The target is immunity protein Imm1: MANVEAYYKNGAGATMLSSAADVDALVDAVLAEPFENSVIALYSNDRPQTEQGYPDHELRIALYAEAKVGGIRYAGSDRTARGVWYVPGAVSERDEPFYYYQGHDEGWPQDSEVSIEQVRQAIRQFVEDNGARPSGPEWAEWPENVA

The starting nanobody, numbered sequentially along its chain, is: QVQLQESGGGLVQAGGSLRLSCAASERISDDYVMGWFRQGPGKEREFAAAINMFSLIPYYADSVKGRFTISRDNDKNTVYLQMNSLKPDDTAVYYCAATVSNPRLSVDEVDEWAYWGQGTQVTVSS

Folding the sequences together gives this model.
């Protein structure tokens, strides 16, 4: 059964993920979208929900098809701590790296550009580990001044 | 059960700035979104800005992008709306609002928001 819901396109509803093939199909679909849909929000149904029935975590993925880079952000409890983290990567050549979630712009850390394969691996691990923060990459705390 | 208290409204000349504050009466968990709506004379209440209290992802209406900045005070359950380059069209009652975040939330929709403040008047003179 699909255990991960992904959102990137207004009005389309959730894309359901349960396998590595589903992850690759999602990433390919978002890379083909207009840049206004360049961010994916992912939630695991395997995590406990709040009393109101909502997720206690979020994996957030950015994709920039032209430069063939992306970004990886996690918010929630990883195992022992609650926080907001990202995977450090290359320093962007853009003055302010930004992406769009359903038309809403958001800024990302200057040193947050990772390869598309790193993005695929992070999502696969998120799915395999029931919504935990992926343990494969190294993480840094999300900077306070980036929005 | 959550009560929201706005402050910081007032009269300001066009081109000026104001900072609105909204404090929750009790601790709000990090899984909330807090934000601001506004209602101008003879108009419907419309979205201005919101922030996810946990992820800090902000959202802005097109009419305020680049001029307004939403932020929160760490661990105080307070959000701020910094309003710069104010125009007469920004004249409105500004309402603080809060609701539980979820993947299907449309921040633009008034009916999605569970808790509301009483409003604070902002008047921008020419």
């Amino acid at each position: 059964m699909a255990n991960v819901e992904a959102y990137y396109k207004n009005g389309a509803g959730a894309t359901m993920l349960s396998s590595a093939a589903d992850v690759d199909a999602l990433v390919d679909a978002v890379l083909a979208e207009p840049f206004e849909n360049s961010v994916i929000a992912l939630y695991s149904n395997d995590r406990p929900q709040t009393e109101q029935g909502y997720p206690d975590h979020e994996l957030r993925i950015a994709l920039y098809a032209e430069a063939k880079v992306g970004g990886i952000r996690y918010a929630g409890s990883d195992r022992t701590a609650r926080g907001v983290w990202y995977v450090p990567g290359a320093v962007s050549e853009r003055d302010e790296p930004f992406y769009y979630y359903q038309g809403h712009d958001e800024g990302w850390p200057q040193d947050s550009e990772v390869s598309i394969e790193q993005v695929r691996q992070a999502i696969r691990q998120f799915v395999e580990d029931n919504g935990a923060r992926p343990s494969g990459p190294e993480w840094a705390e999300w900077p306070e001044n980036v929005a | 059960q959550v009560q929201l208290q706005e402050s910081g409204g007032g009269l300001v000349q066009a081109g000026g700035s104001l900072r609105l504050s909204c404090a929750a009466s009790e601790r709000i968990s990090d899984d909330y979104v807090m934000g601001w709506f506004r209602q101008g004379p003879g108009k419907e209440r419309e979205f201005a800005a919101a922030i996810n209290m946990f992820s800090l992802i902000p959202y802005y209406a097109d009419s305020v992008k680049g001029r307004f900045t939403i932020s929160r005070d760490n661990d105080k359950n307070t959000v701020y709306l910094q309003m710069n380059s104010l125009k007469p069209d920004d004249t409105a009652v500004y309402y603080c609002a809060a609701t539980v975040s979820n993947p299907r939330l449309s921040v633009d929709e008034v009916d999605e928001w569970a808790y509301w403040g009483q409003g604070t008047q902002v008047t921008v003179s020419s």

However plausible, all structures and binding effects described here are computed, not measured.

The first design makes four substitutions in the binder: F54I and P58I in CDR2, and P103G and R104I in CDR3. Together they appear detrimental to predicted binding. Neither this variant nor the start can be placed reliably on the target, so no contacts explain the result. The start remains our template, the best design so far.

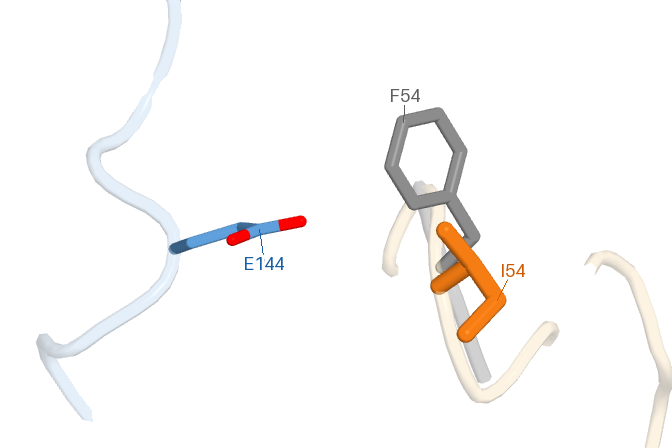
F54I near target E144, with the old binder laid onto the new pose (old side chain gray, new one orange, target residues blue). Dashes in these pictures mark polar contacts in a single prediction; only those that persist from model to model count as bonds in the text.

The predicted binding call for F54N alone is a loss. A small polar amide replaces an aromatic ring, but there is still no dependable pose to interpret.

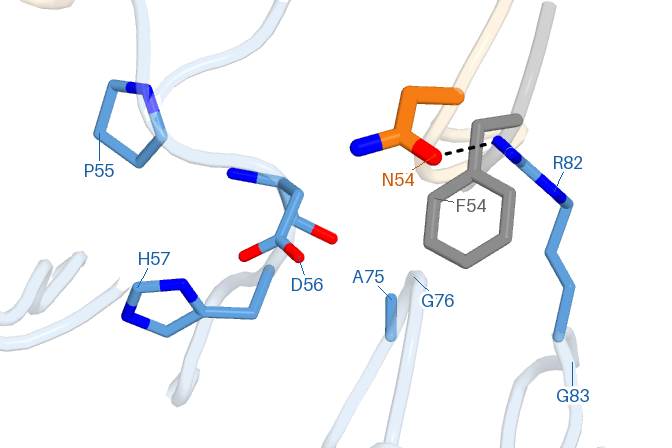
F54N with target P55, D56, H57, G76 and their neighbours.

I'd call Y59G, in CDR2, a predicted loser for binding. Glycine removes the side chain and may loosen the backbone, though without a reliable pose that remains conjecture.

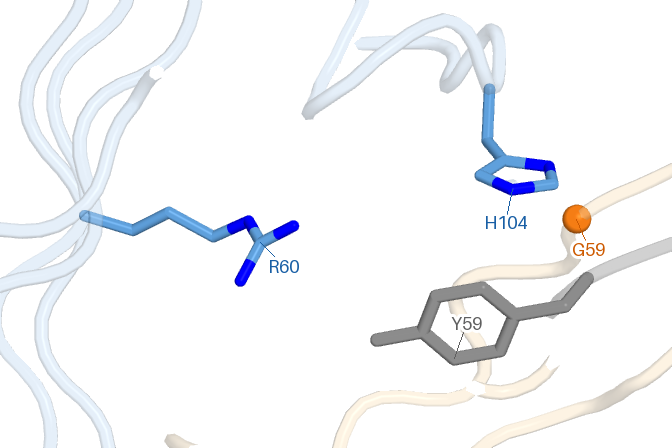
Y59G with target R60 and H104.

Combining D30I in CDR1, S55Y and I57L in CDR2, and P103R in CDR3 appears harmful to modelled binding. The binder's placement is again uncertain, leaving the cause unknown and the template unchanged.

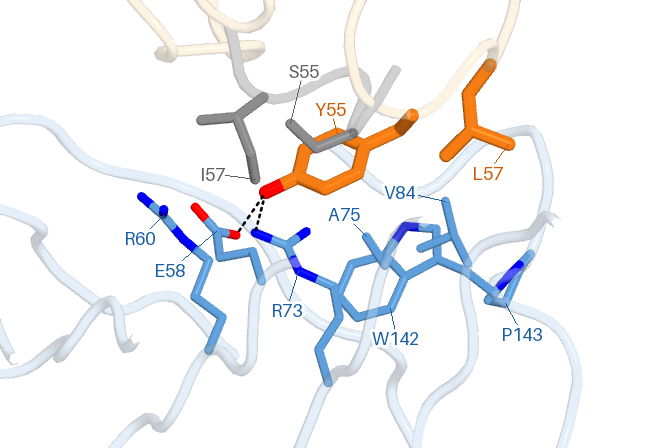
S55Y and I57L with target residues including E58, R60, R73 and A75.

For F54L with S55T, the computed binding call is a large gain. A well-defined complex now emerges. Binder L54 nestles against target D56, H57 and G76, while binder T55 lies against target E58 and A75 and hydrogen-bonds through its backbone to target R73. Leucine may fit where phenylalanine is too bulky, and threonine's extra methyl group may add packing and steady the loop. We cannot divide the credit, and both enter the template.

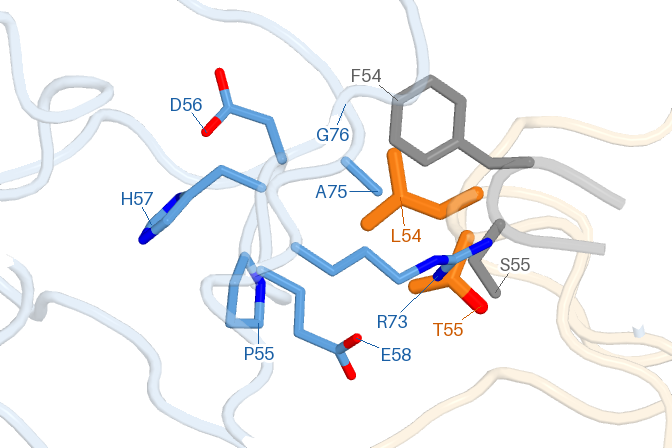
F54L and S55T with target residues including D56, H57, E58, R73 and A75.

I'd expect S101W with P103S, both in CDR3, to be a heavy loser for binding. In the template, S101 only grazes target Y54, whereas P103 sits among target Y7, Y43 and Y54. The variant has no reliable pose. Proline's ring suits aromatic surroundings, so serine may give up useful packing, but the bulky tryptophan could also be responsible.

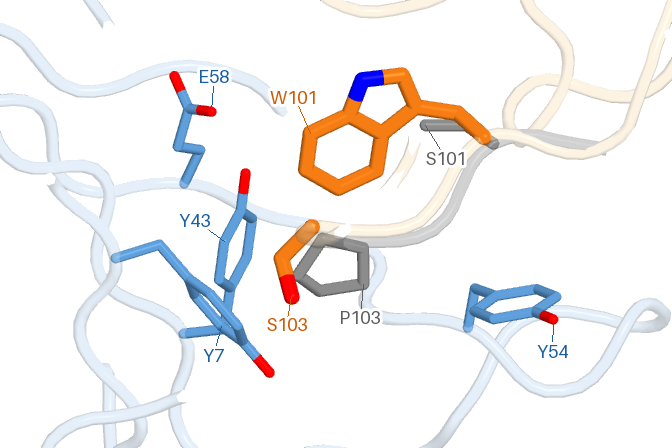
P103S and S101W laid onto the template's pose, with target Y7, Y43, Y54 and E58.

D30Y and D31L in CDR1, together with the reversion T55S, appear strongly detrimental to predicted binding. The template's D30 forms a salt bridge with target R82, and its D31 hydrogen-bonds to target T50 and the backbone of Q52. The variant removes both carboxylates and the methyl group of binder T55, and it no longer docks convincingly. This design alone cannot tell us which change matters.

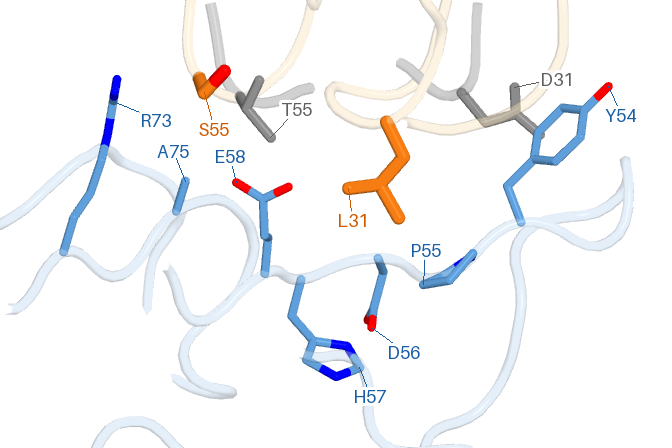
D31L and T55S with target residues including Y54, E58, R73 and A75.

The modelled binding call for V100P, in CDR3, is a gain. Proline rests on target Q52 and Y54 just as valine does, and binder P103 picks up a contact with target P55. Because proline restricts the backbone, a reasonable inference is that it holds the loop in a shape suited to this surface. V100P joins the template.

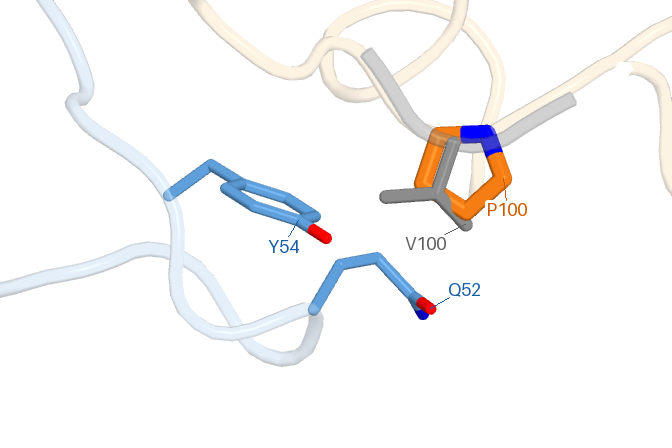
V100P with target Q52 and Y54.

I'd call D30G, P58T, S101N and S106Q, spread over all three CDRs, a predicted winner for binding. Binder S106 hardly reaches target N10, but the longer glutamine hydrogen-bonds to it. Binder N101 skims target Y54 as serine does. D30G gives up what is by now a faint contact with target R82, and P58T loses packing against target A147. The new hydrogen bond is a plausible, though unisolated, source of the gain. All four substitutions are carried forward.

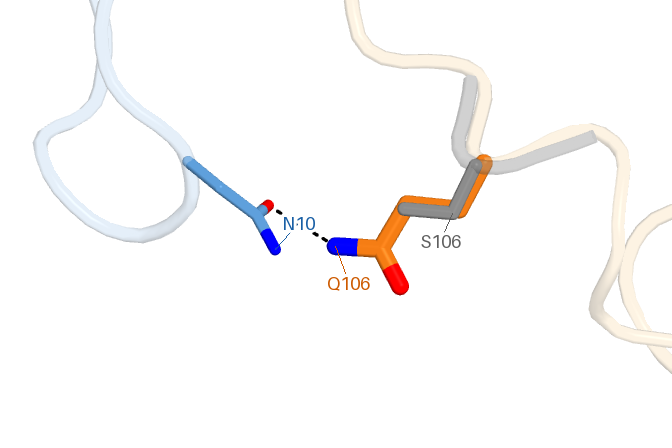
S106Q with target N10.

D31G and Y32K in CDR1, with P100G in CDR3, appear very damaging to computed binding. In the template, D31 leans on target T50, Y32 packs against and hydrogen-bonds to target Q52, and P100 covers target Q52 and Y54. The variant cannot be placed reliably. Two glycines probably cost packing and rigidity, and lysine lacks tyrosine's flat ring.

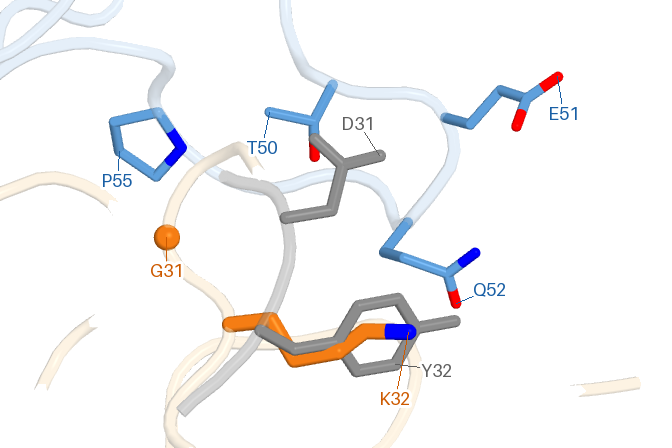
D31G and Y32K laid onto the template's pose, with target T50, E51, Q52 and P55.

For S29D and D31L in CDR1, with A114D in CDR3, the predicted binding call is a gain. Binder position 29, previously without a steady partner, forms a salt bridge with target R82, although binder R27 now brings a like charge near that arginine. Binder L31 spreads across target T50, E51 and Q52, where aspartate meets only T50. Binder position 114 has no lasting contact either way. The CDR1 pair is thus the likelier explanation, and all three enter the template. Notice that D31L also belongs to an earlier losing combination: a group's outcome is no verdict on each member.

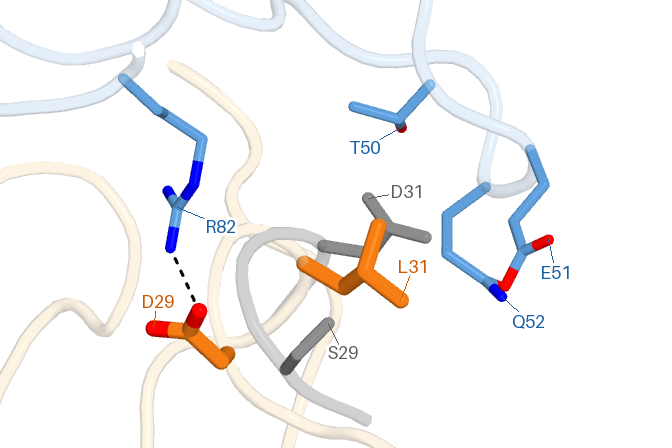
D31L and S29D with target T50, E51, Q52 and R82.

I'd call D29E and G30Y in CDR1, with L56M in CDR2, about neutral for predicted binding. Binder E29 loses the salt bridge to target R82, while Y30 lies against that arginine, which glycine only brushes. Binder M56 trades leucine's packing on target V84 for glancing contacts with R73 and V84. Elsewhere, binder R27 no longer crowds target R82, and binder P100 loses target Q52. Gains and losses may simply cancel, and the template stays.

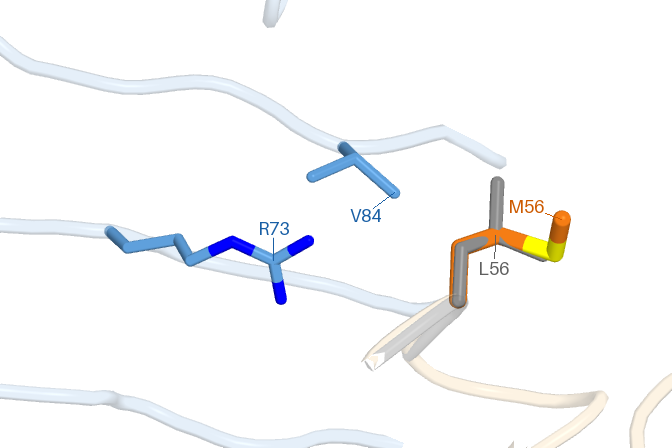
L56M with target R73 and V84.

I57D, in CDR2, appears severely detrimental to modelled binding. Isoleucine lies against target R60 and R73. Aspartate forms salt bridges with both, but also approaches the negative charges of target E58 and E106. Binder Y32 loses its hold on target Q52, and binder T55 loses its backbone hydrogen bond to target R73. Repulsion and lost nonpolar packing seem to outweigh the new bridges, so consider every charged neighbour before pairing an acid with an arginine.

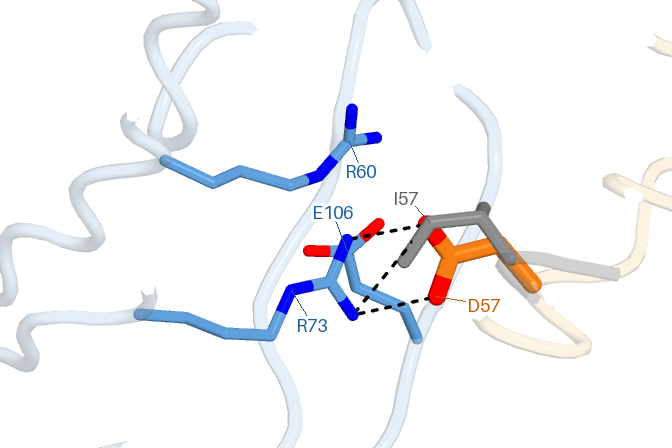
I57D with target R60, R73 and E106.

The computed binding call for D29Y, I57V, Y59W and R104D together is a large loss. The template's D29 pairs with target R82, its I57 meets R60 and R73, its Y59 rests on H104, and its R104 lies against Y7. The variant has no dependable pose. Removing a salt bridge, resizing two packing residues and reversing a charge could each contribute.

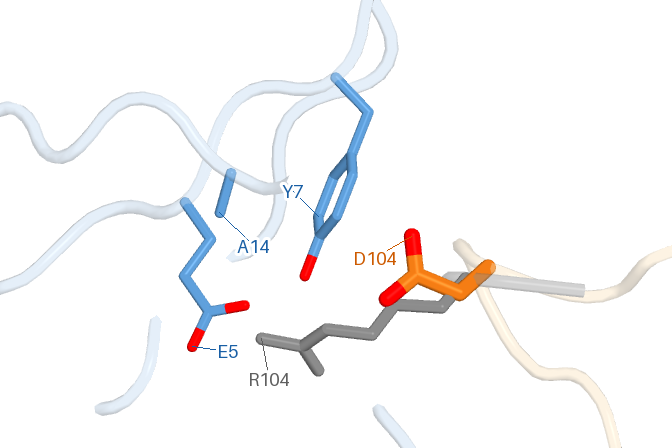
R104D with target E5, Y7 and A14.

I'd expect L56Y and Y59V in CDR2, with P100T in CDR3, to lose heavily in binding. In the template, L56 contacts target V84, Y59 contacts target H104, and P100 contacts target Q52 and Y54. No convincing complex remains. Crowding at 56, a missing ring at 59 and a looser backbone at 100 are all possible causes, and none of these substitutions is kept.

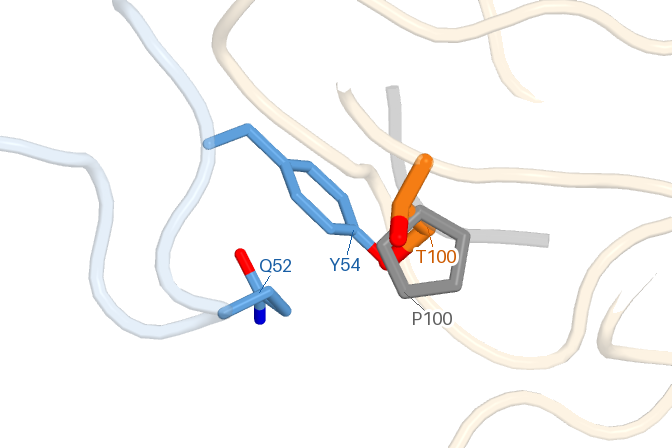
P100T with target Q52 and Y54.

The best design overall carries S29D, D30G, D31L, F54L, S55T, P58T, V100P, S101N, S106Q and A114D. It has a confidently modelled interface and is predicted to bind far better than the start.

Its sequence is: QVQLQESGGGLVQAGGSLRLSCAASERIDGLYVMGWFRQGPGKEREFAAAINMLTLITYYADSVKGRFTISRDNDKNTVYLQMNSLKPDDTAVYYCAATPNNPRLQVDEVDEWDYWGQGTQVTVSS

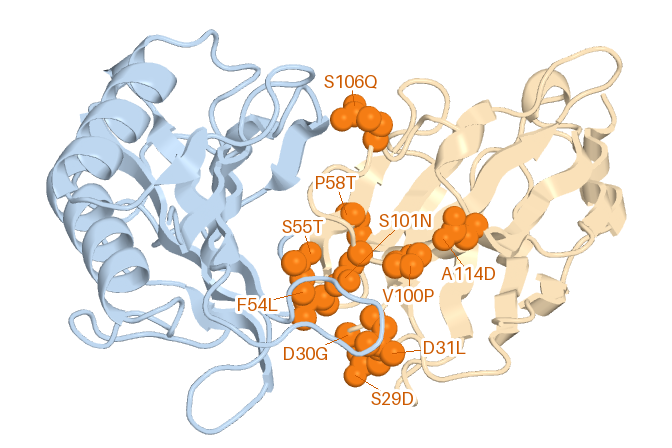
The final complex, with the target pale blue, the binder pale orange and side chains that differ from the start as orange spheres.

What does Imm1 want from a binder? In CDR2, the predictions favor leucine at 54 paired with threonine at 55, against target D56 to E58, R73, A75 and G76. They prefer nonpolar isoleucine to aspartate at 57. Binder L56 and Y59 add packing on target V84 and H104, though their separate contributions to this interface are untested.

In CDR3, they favor proline at 100 against target Q52 and Y54. Less certainly, since the evidence comes from grouped substitutions, they favor proline at 103 among the target's tyrosines, a side chain at 106 long enough to hydrogen-bond to target N10, and a CDR1 with aspartate at 29 for target R82, plus leucine at 31 and tyrosine at 32 along target T50 to Q52.

The predictions argue against a negative charge at binder position 57, however inviting the nearby arginines look, and against combinations that replace the interface's prolines and tyrosines with small or flexible residues.